# Fitting a Helical Minibinder to a Sulfur Transferase

A lysine, with its long hydrocarbon stem and positive tip, stood out among the alanines and acidic residues of the binding site. The target was a TIGR01244 family sulfur transferase from Allosphingosinicella sp., and the binder was a 73-residue miniprotein. All structures and outcomes described here were computed, and none was measured by experiment.

Target sequence: MVFFRELDPQVLVADAPMRGPDMAAAAARGVTLAINNRPDHEETGQWNSLDLEEAARAAGMDYVHIPVSKEFSEDKVAALTEALLKAEGRVLMFCASGTRSTYLWALAQAKAGESPEALDRSAKRAGYSLGPLMNWLRRAGAAPE

Starting binder: SKRRAFLKWFVKKFDSATASRILAFIFSELERLDEVTDEEFLEIAIEGAEKYGDVSPEDVEEIREEFKKLFSQ

Here is the predicted structure of the unmutated complex.
């Protein structure tokens, strides 16, 4: 069972792996863009990006695949930032547990000028801790690992 | 923030791949340069647009005018 956690008024994060049928629930929450942060083939039985894209579009949402694993490269941070700046509705981000999506969100927002402490408070309200990332966020968007 | 409002307007001038490339350039320059003024931020954004965005002098002037609107408030 997946729940959508609010990181901020625009951005929701899924707290479990997304499946095709879950996309309709996201659309019902006002989501117009799904951002998949999970690399394909991480887990047996995982829905791959192509099938998730088909399901998102069938539910009336746009879809972007920005996979992250252990590196949060500047290209991925910039891609997320662009997507968030252009989106006109709510955005759903997802990976396996929502942690990587939350980290990428925090990096993008910090580079756009948000306070690391405010981001941590928002993440905590959604059930995520930015503690492991805080030194990175404070360096004002220092290069990802 | 005024920088975020500017970036929101700015990215709409380009397709997604180009906008992402320009943002990566801007973020790399902001990290390399300590404490950038808003006018330096504008010049970095224009440099990125010129390098990757195929902008005309008219496009550059439009970018400067929007910056003035947003940062004069």
């Amino acid at each position: 069972m997946v729940f959508f956690r609010e990181l901020d008024p625009q951005v929701l994060v899924a707290d479990a792996p997304m499946r095709g049928p879950d996309m309709a629930a996201a659309a019902a929450r006002g989501v117009t863009l799904a951002i998949n942060n999970r690399p394909d083939h991480e887990e047996t039985g995982q829905w791959n990006s192509l099938d998730l894209e088909e399901a998102a579009r069938a539910a009336g949402m746009d879809y972007v695949h920005i996979p992250v694993s252990k590196e949060f490269s500047e290209d991925k941070v910039a891609a997320l930032t662009e997507a968030l700046l252009k989106a006109e509705g709510r955005v759903l981000m997802f990976c396996a547990s929502g942690t990587r999506s939350t980290y990428l969100w925090a990096l993008a927002q910090a580079k756009a000028g948000e306070s690391p402490e405010a981001l941590d408070r928002s993440a905590k309200r959604a059930g995520y801790s930015l503690g492991p990332l805080m030194n990175w966020l404070r360096r004002a968007g220092a290069a990802p690992e | 923030s005024k920088r975020r409002a500017f970036l929101k307007w700015f990215v709409k001038k380009f397709d997604s791949a180009t906008a992402s490339r320009i943002l990566a350039f801007i973020f790399s320059e902001l990290e390399r340069l300590d404490e950038v003024t808003d006018e330096e931020f504008l010049e970095i954004a224009i440099e990125g647009a010129e390098k990757y965005g195929d902008v005309s002098p008219e496009d550059v002037e439009e970018i400067r005018e929007e910056f003035k609107k947003l940062f004069s408030q």

Each candidate was made by mutating the reference, meaning the best binder so far, and was compared with it. Residues belong to the binder unless identified as the target's.

## 1. F27Q and E31M

F27Q with E31M was predicted to diminish binding. On helix 2, Phe27 had rested against target Ala78, Thr81 and Lys111, while Glu31 had formed a salt bridge with that lysine. The candidate could not be placed reliably, perhaps because it gave up both an aromatic surface and a complementary charge.

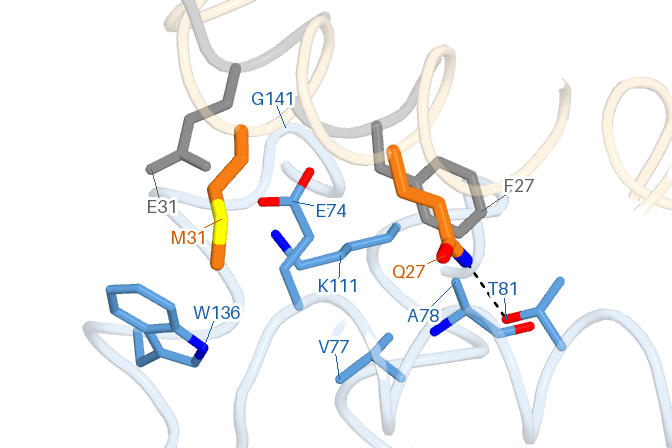
E31M and F27Q near target Ala78, Thr81 and Lys111, with old side chains gray, new ones orange and target residues blue. Each close-up shows one of several predicted models, with close polar atoms joined by dashes; only those that persist from model to model count as bonds in the text.

## 2. V11I and L23Q

The candidate carrying V11I and L23Q was predicted to bind more weakly. Val11 on helix 1 had lain against target Leu85 and Lys86, and Leu23 on helix 2 against target Thr81 and Glu82. No dependable binding mode emerged. Replacing leucine with a polar amide was the larger chemical change, although isoleucine's extra carbon may also have fitted poorly.

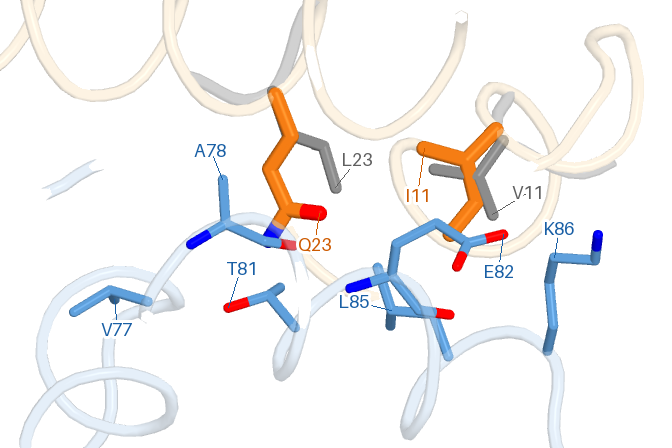
L23Q and V11I, laid onto the reference pose, near target Thr81, Glu82, Leu85 and Lys86.

## 3. L7R and S16Y

Together, L7R and S16Y were predicted to be deleterious. Leu7 on helix 1 had only grazed target Leu85, whereas Ser16 on helix 2 had hydrogen-bonded to target Glu82 and Lys86. Both replacements were larger and might have crowded the interface, but the modelled complex was too uncertain to show this.

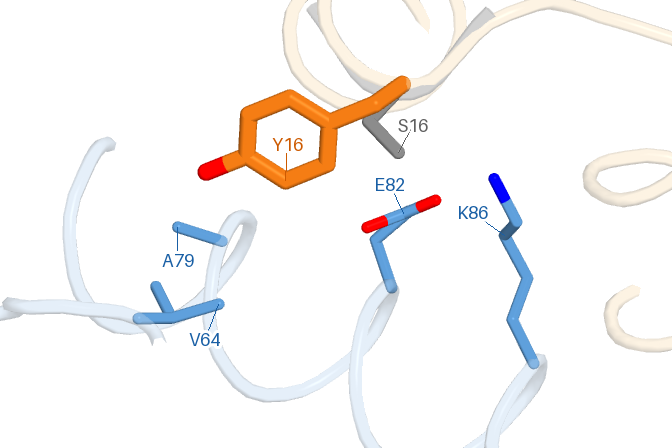
S16Y, laid onto the reference pose, beside target Glu82 and Lys86.

## 4. S16D, E40I and S72G

Weaker binding was predicted for S16D, E40I and S72G, and the binder's position became uncertain. Of the original residues, only Ser16 had made steady target contact. An aspartate there might attract target Lys86, but it would also bring a negative charge close to target Glu82.

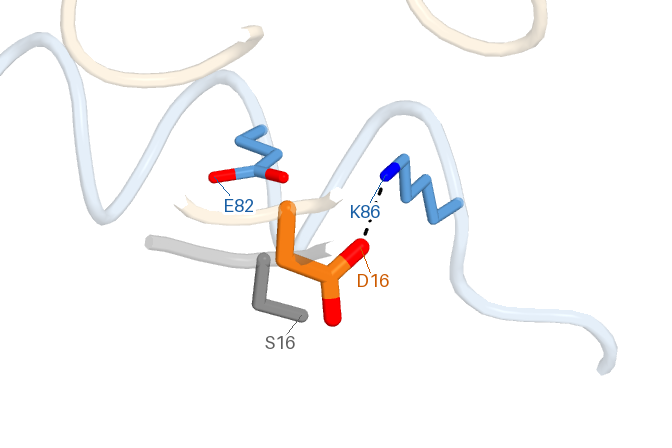
S16D beside target Glu82 and Lys86.

## 5. S1N, L23Y and A24I

S1N, L23Y and A24I were predicted to diminish binding. Ser1 had brushed target Ala112, and Ala24 had lightly touched target Glu74, Asp75 and Ala78. The candidate had no convincing placement. Enlarging both Leu23 and Ala24 may have held helix 2 away from the target helix it lay along.

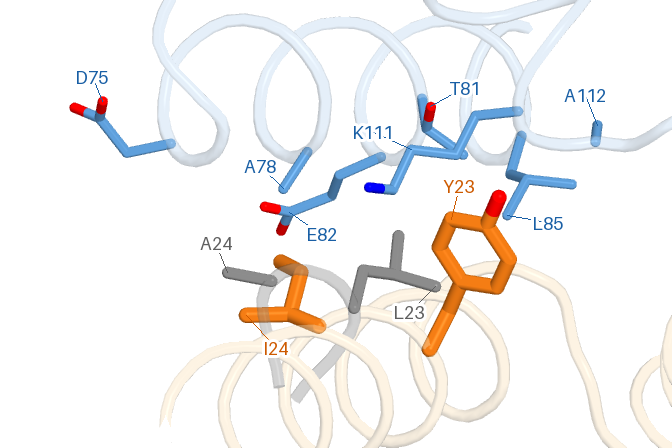
L23Y and A24I near target Asp75, Ala78, Thr81 and Glu82.

## 6. R4K and E31Q

R4K with E31Q was predicted to boost binding, and this candidate became the reference. Lys4 on helix 1 kept arginine's contacts with target Leu85 and Glu114, adding a hydrogen bond to target Gln109 and a backbone hydrogen bond with target Ala112.

Gln31 exchanged the salt bridge to target Lys111 for a hydrogen bond. It gave up contacts with target Ala142 and Ala143, but also removed a negative charge near target Glu74. Elsewhere, Arg3 gained a hydrogen bond to the backbone of target Gly141, and the Phe27 backbone gained one to target Lys111. Either mutation could have supplied the benefit.

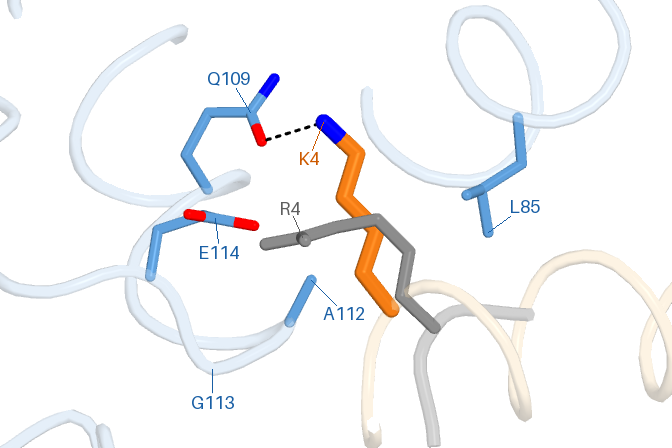
R4K among target Leu85, Gln109, Ala112 and Glu114.

## 7. A24L and F27L

A24L and F27L were predicted to be strongly deleterious, leaving no credible complex. Phe27 had covered target Val77, Ala78, Thr81 and Lys111. Leucine preserved its hydrophobic character but not its broad, flat ring, while the other new leucine added bulk where Ala24 had just reached the target. A poorer match in shape was a plausible cause.

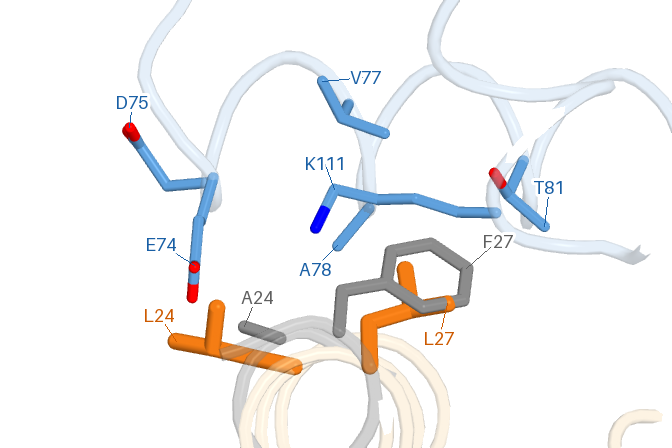
F27L and A24L near target Glu74, Val77, Ala78, Thr81 and Lys111.

## 8. R3L and Q31D

With R3L and Q31D, the candidate was predicted to bind more tightly, and both mutations were carried forward. Leu3 settled against target Ala112, replacing arginine's contacts with target Gly113 and Gly141. Asp31 restored the salt bridge to target Lys111, although it also returned a negative charge to the vicinity of target Glu74.

Lys4 gained a salt bridge with target Glu114, Ala19 met target Glu82, and Phe27 reached target Glu74. Ser1 and Lys4 lost hydrogen bonds involving the backbone. The new charge pairs and packing apparently outweighed these losses.

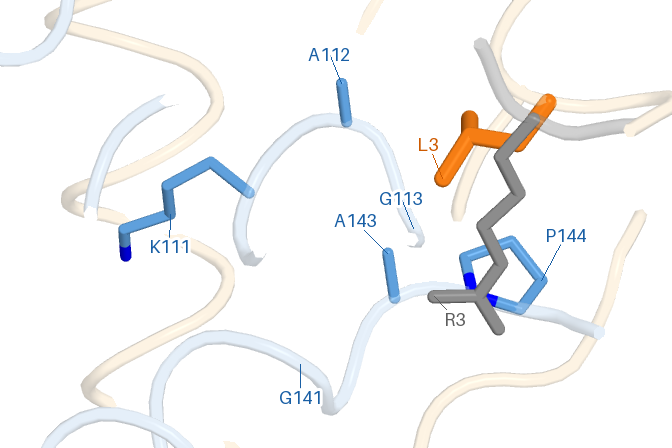
R3L near target Ala112, Gly113 and Gly141.

## 9. S16A and S20T

The helix 2 mutations S16A and S20T were predicted to be beneficial and entered the reference. Ala16 lost serine's hydrogen bond to target Glu82 and barely met the surface. Thr20, with one more methyl group, turned a glancing contact into packing against target Ala78 and Ala79. The Val11 backbone also gained a hydrogen bond to target Lys86. Closer nonpolar fit may have been worth more than the lost bond.

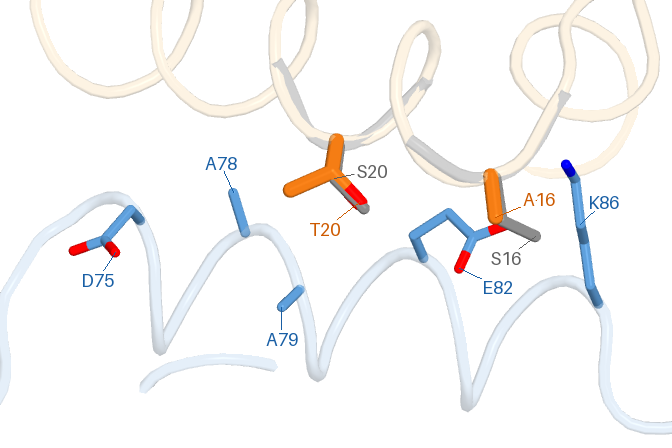
S20T and S16A near target Ala78, Ala79, Glu82 and Lys86.

## 10. V11E and F27S

A large loss of binding was predicted for V11E with F27S, and no trustworthy arrangement was found. Glutamate put a charge where Val11 had met target Leu85 and Lys86, and serine removed the ring covering target Ala78 and Thr81. Any attraction between Glu11 and the target lysine seemingly could not offset the loss of nonpolar surface.

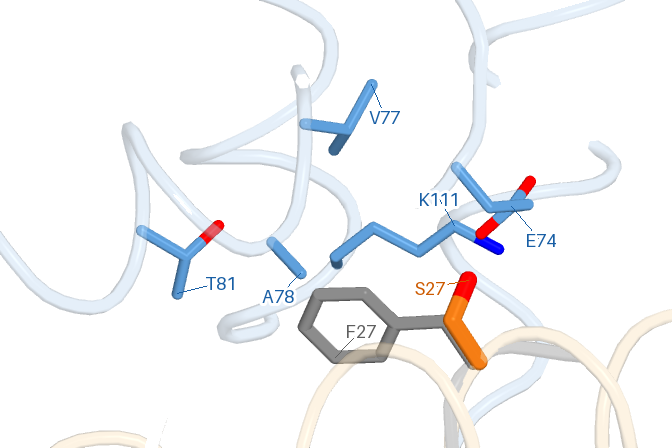
F27S, laid onto the reference pose, near target Val77, Ala78, Thr81 and Lys111.

## 11. A16S and F71L

A16S with F71L was predicted to diminish binding. Ser16 again hydrogen-bonded to target Glu82 and Lys86, but the Val11 backbone lost its bond to that lysine. On helix 4, Leu71 lacked phenylalanine's faint contact with target Glu145. The two polar interactions may have competed for the lysine, although F71L could also have been responsible. Added hydrogen bonds did not guarantee a better prediction.

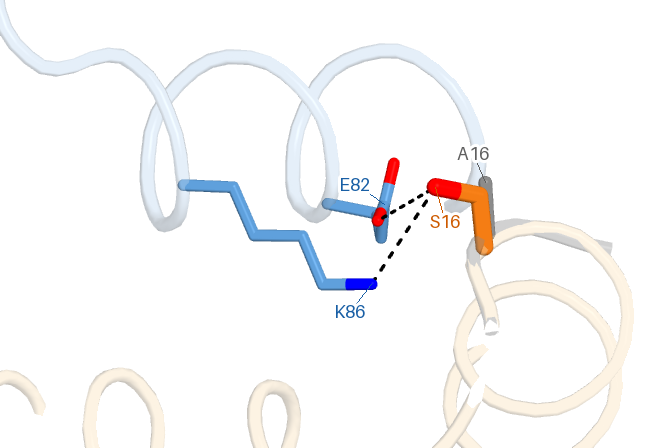
A16S beside target Glu82 and Lys86.

## 12. F41L, D54G and K68R

F41L, D54G and K68R were predicted to be neutral, so the reference was kept. On helix 3, Leu41 lay against target Pro144 as phenylalanine had, suggesting that this contact did not require a ring. Positions 54 and 68 made no lasting target contact. Ser1 gained a hydrogen bond to the backbone of target Ala112, while Leu30 lost touch with target Ala143.

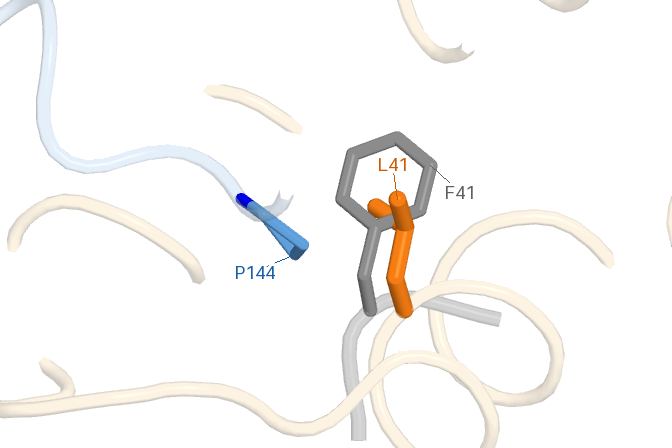
F41L beside target Pro144.

## 13. L30M, E43R and F67H

Tighter binding was predicted for L30M, E43R and F67H, and all three were retained. Leu30 on helix 2 had contacted target Ala143, and the longer, more flexible methionine reached target Pro144 as well. This offered the most direct explanation. Arg43 and His67 made no steady target contact, but effects on the binder's charge or fold could not be excluded.

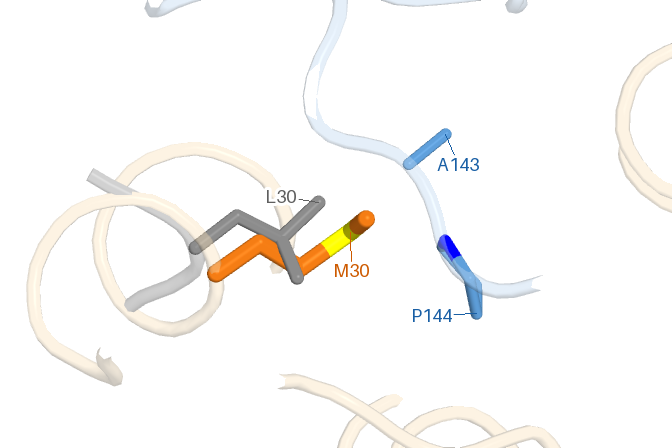
L30M beside target Ala143 and Pro144.

## 14. L7I, A16M and L23Q

The combination of L7I, A16M and L23Q was predicted to bind much more weakly, and its placement was unresolved. Leu7 and Ala16 had made only light contacts, whereas Leu23 had packed against target Thr81 and Glu82. The result echoed candidate 2 in suggesting that glutamine suited this patch poorly, though added bulk at position 16 or altered branching at position 7 may have contributed.

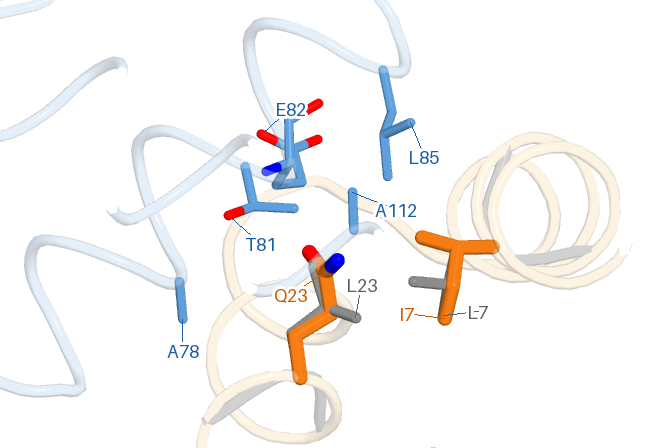
L23Q and L7I, laid onto the reference pose, near target Thr81, Glu82, Leu85 and Ala112.

## 15. L7A and F14M

L7A and F14M were predicted to diminish binding sharply, with no reliable complex remaining. Leu7 had skimmed target Leu85 and Ala112. Phe14, in the loop after helix 1, had bonded to target Lys86 through its backbone, which methionine could also do. These contacts did not explain so large a loss, and the original side chains may instead have supported the binder's fold.

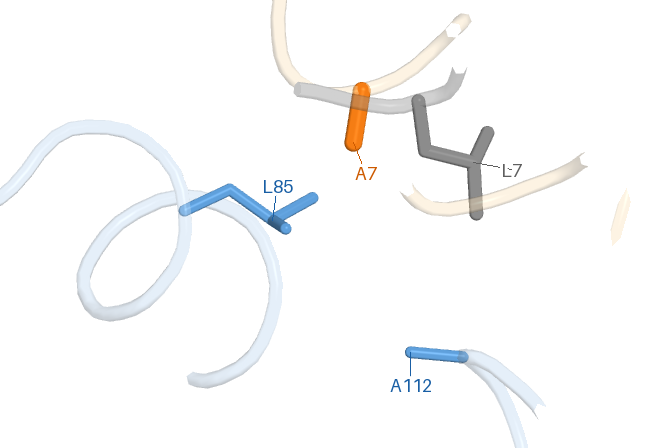
L7A, laid onto the reference pose, near target Leu85 and Ala112.

## 16. L3R and G53A

L3R with G53A was predicted to be deleterious. Arg3 only brushed target Ala112, where leucine had packed, although Ser1 and Lys4 regained hydrogen bonds to that residue's backbone. Position 53 made no steady target contact. Looser packing at position 3 was one possible cause, and strain from replacing a loop glycine was another.

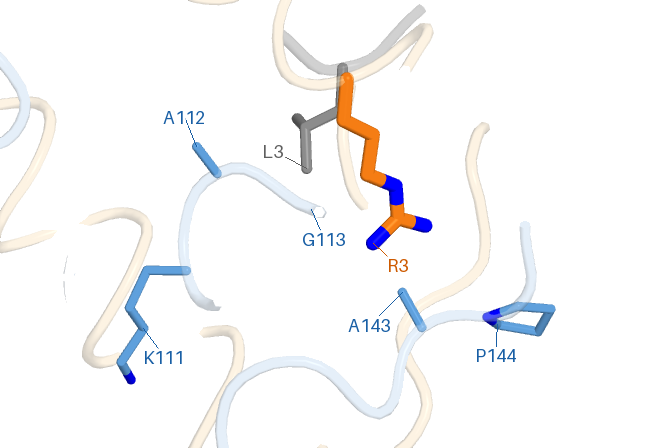
L3R near target Lys111, Ala112 and Gly113.

## 17. L3F, A24P and F41M

Much weaker binding was predicted for L3F, A24P and F41M, and the model found no convincing way to seat the binder. Leu3 and Phe41 had contacted target Ala112 and Pro144, respectively, and their replacements remained hydrophobic. Pro24 was the likeliest culprit, because proline lacks the backbone NH needed in the middle of a helix.

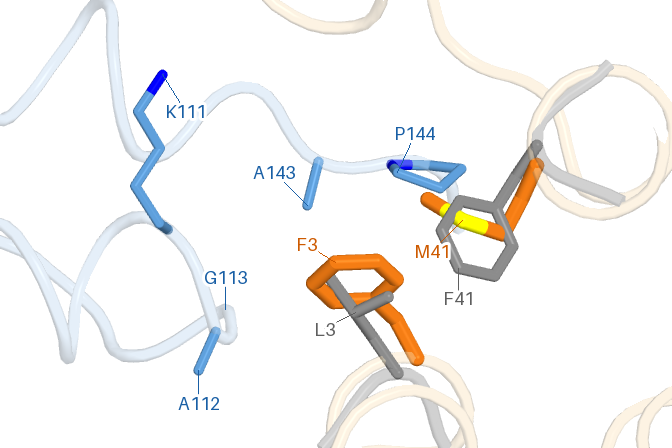
L3F and F41M, laid onto the reference pose, near target Ala112, Ala143 and Pro144.

## 18. L3R and S72G

Paired with S72G, L3R was predicted to be neutral, and the reference stood. Arg3 traded leucine's packing on target Ala112 for light contacts with target Ala112, Ala143 and Pro144. Position 72 stayed out of the interface. Arginine thus appeared tolerable, which cast suspicion on G53A in candidate 16 and left the value of Leu3 uncertain.

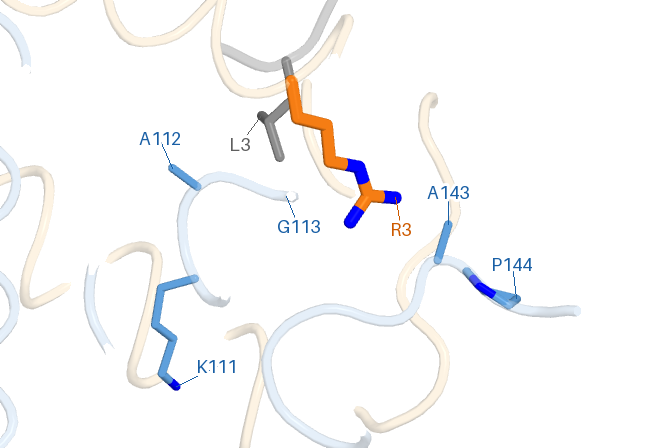
L3R near target Ala112, Ala143 and Pro144.

## 19. K4T, V11T and D15E

K4T, V11T and D15E were predicted to be strongly deleterious. Thr4 hydrogen-bonded to the backbone of target Ala112 but lost lysine's interactions with target Leu85, Gln109 and Glu114. Thr11 kept the backbone bond to target Lys86 but lost valine's packing against target Leu85 and Lys86. Glu15, like aspartate, hardly touched that lysine. The losses at positions 4 and 11 probably loosened helix 1.

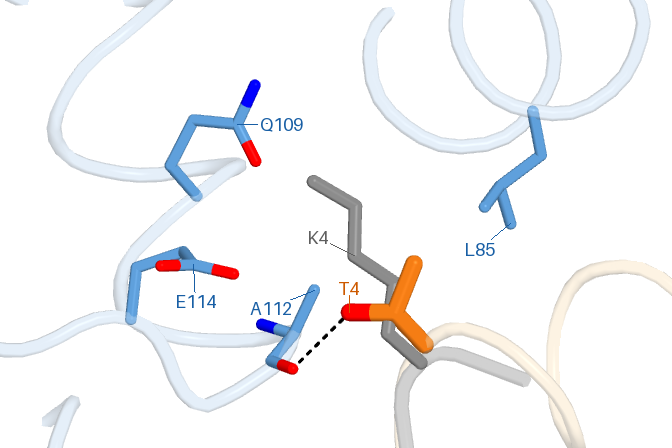
K4T near target Leu85, Gln109, Ala112 and Glu114.

## The final design and what the target favors

Candidate 13 was the best overall. It differed from the start by R3L, R4K, S16A, S20T, L30M, E31D, E43R and F67H, had a confidently modelled interface, and was predicted to bind much more tightly.

Final binder: SKLKAFLKWFVKKFDAATATRILAFIFSEMDRLDEVTDEEFLRIAIEGAEKYGDVSPEDVEEIREEHKKLFSQ

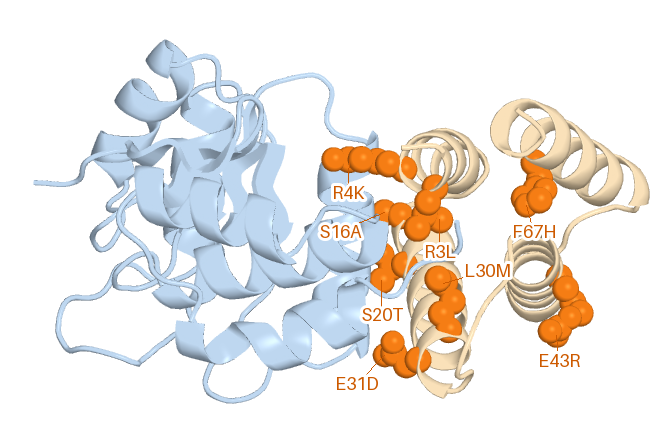
The final complex, with the target pale blue, the binder pale orange and side chains that differ from the start shown as orange spheres.

Because mutations were always combined, individual preferences remained inferences. The predictions favored a closely fitting, largely nonpolar face along the target helix from Glu74 to Lys86. This meant valine at binder position 11, threonine at 20, leucine at 23 and an aromatic ring at 27, with small residues at 16 and 24. Near target Ala143 and Pro144, they favored methionine at 30 and a hydrophobic residue at 41, where either phenylalanine or leucine served.

Charged partners flanked this face: Lys4 for target Gln109 and Glu114, and Asp31 for target Lys111, although glutamine at 31 also featured in a predicted improvement. Position 3 was more permissive. The predictions argued against polar replacements at 11, 23 and 27, a short side chain at 4, bulk at 16 or 24, proline within helix 2, and trimming Leu7 and Phe14 merely because their side chains made little contact with the target.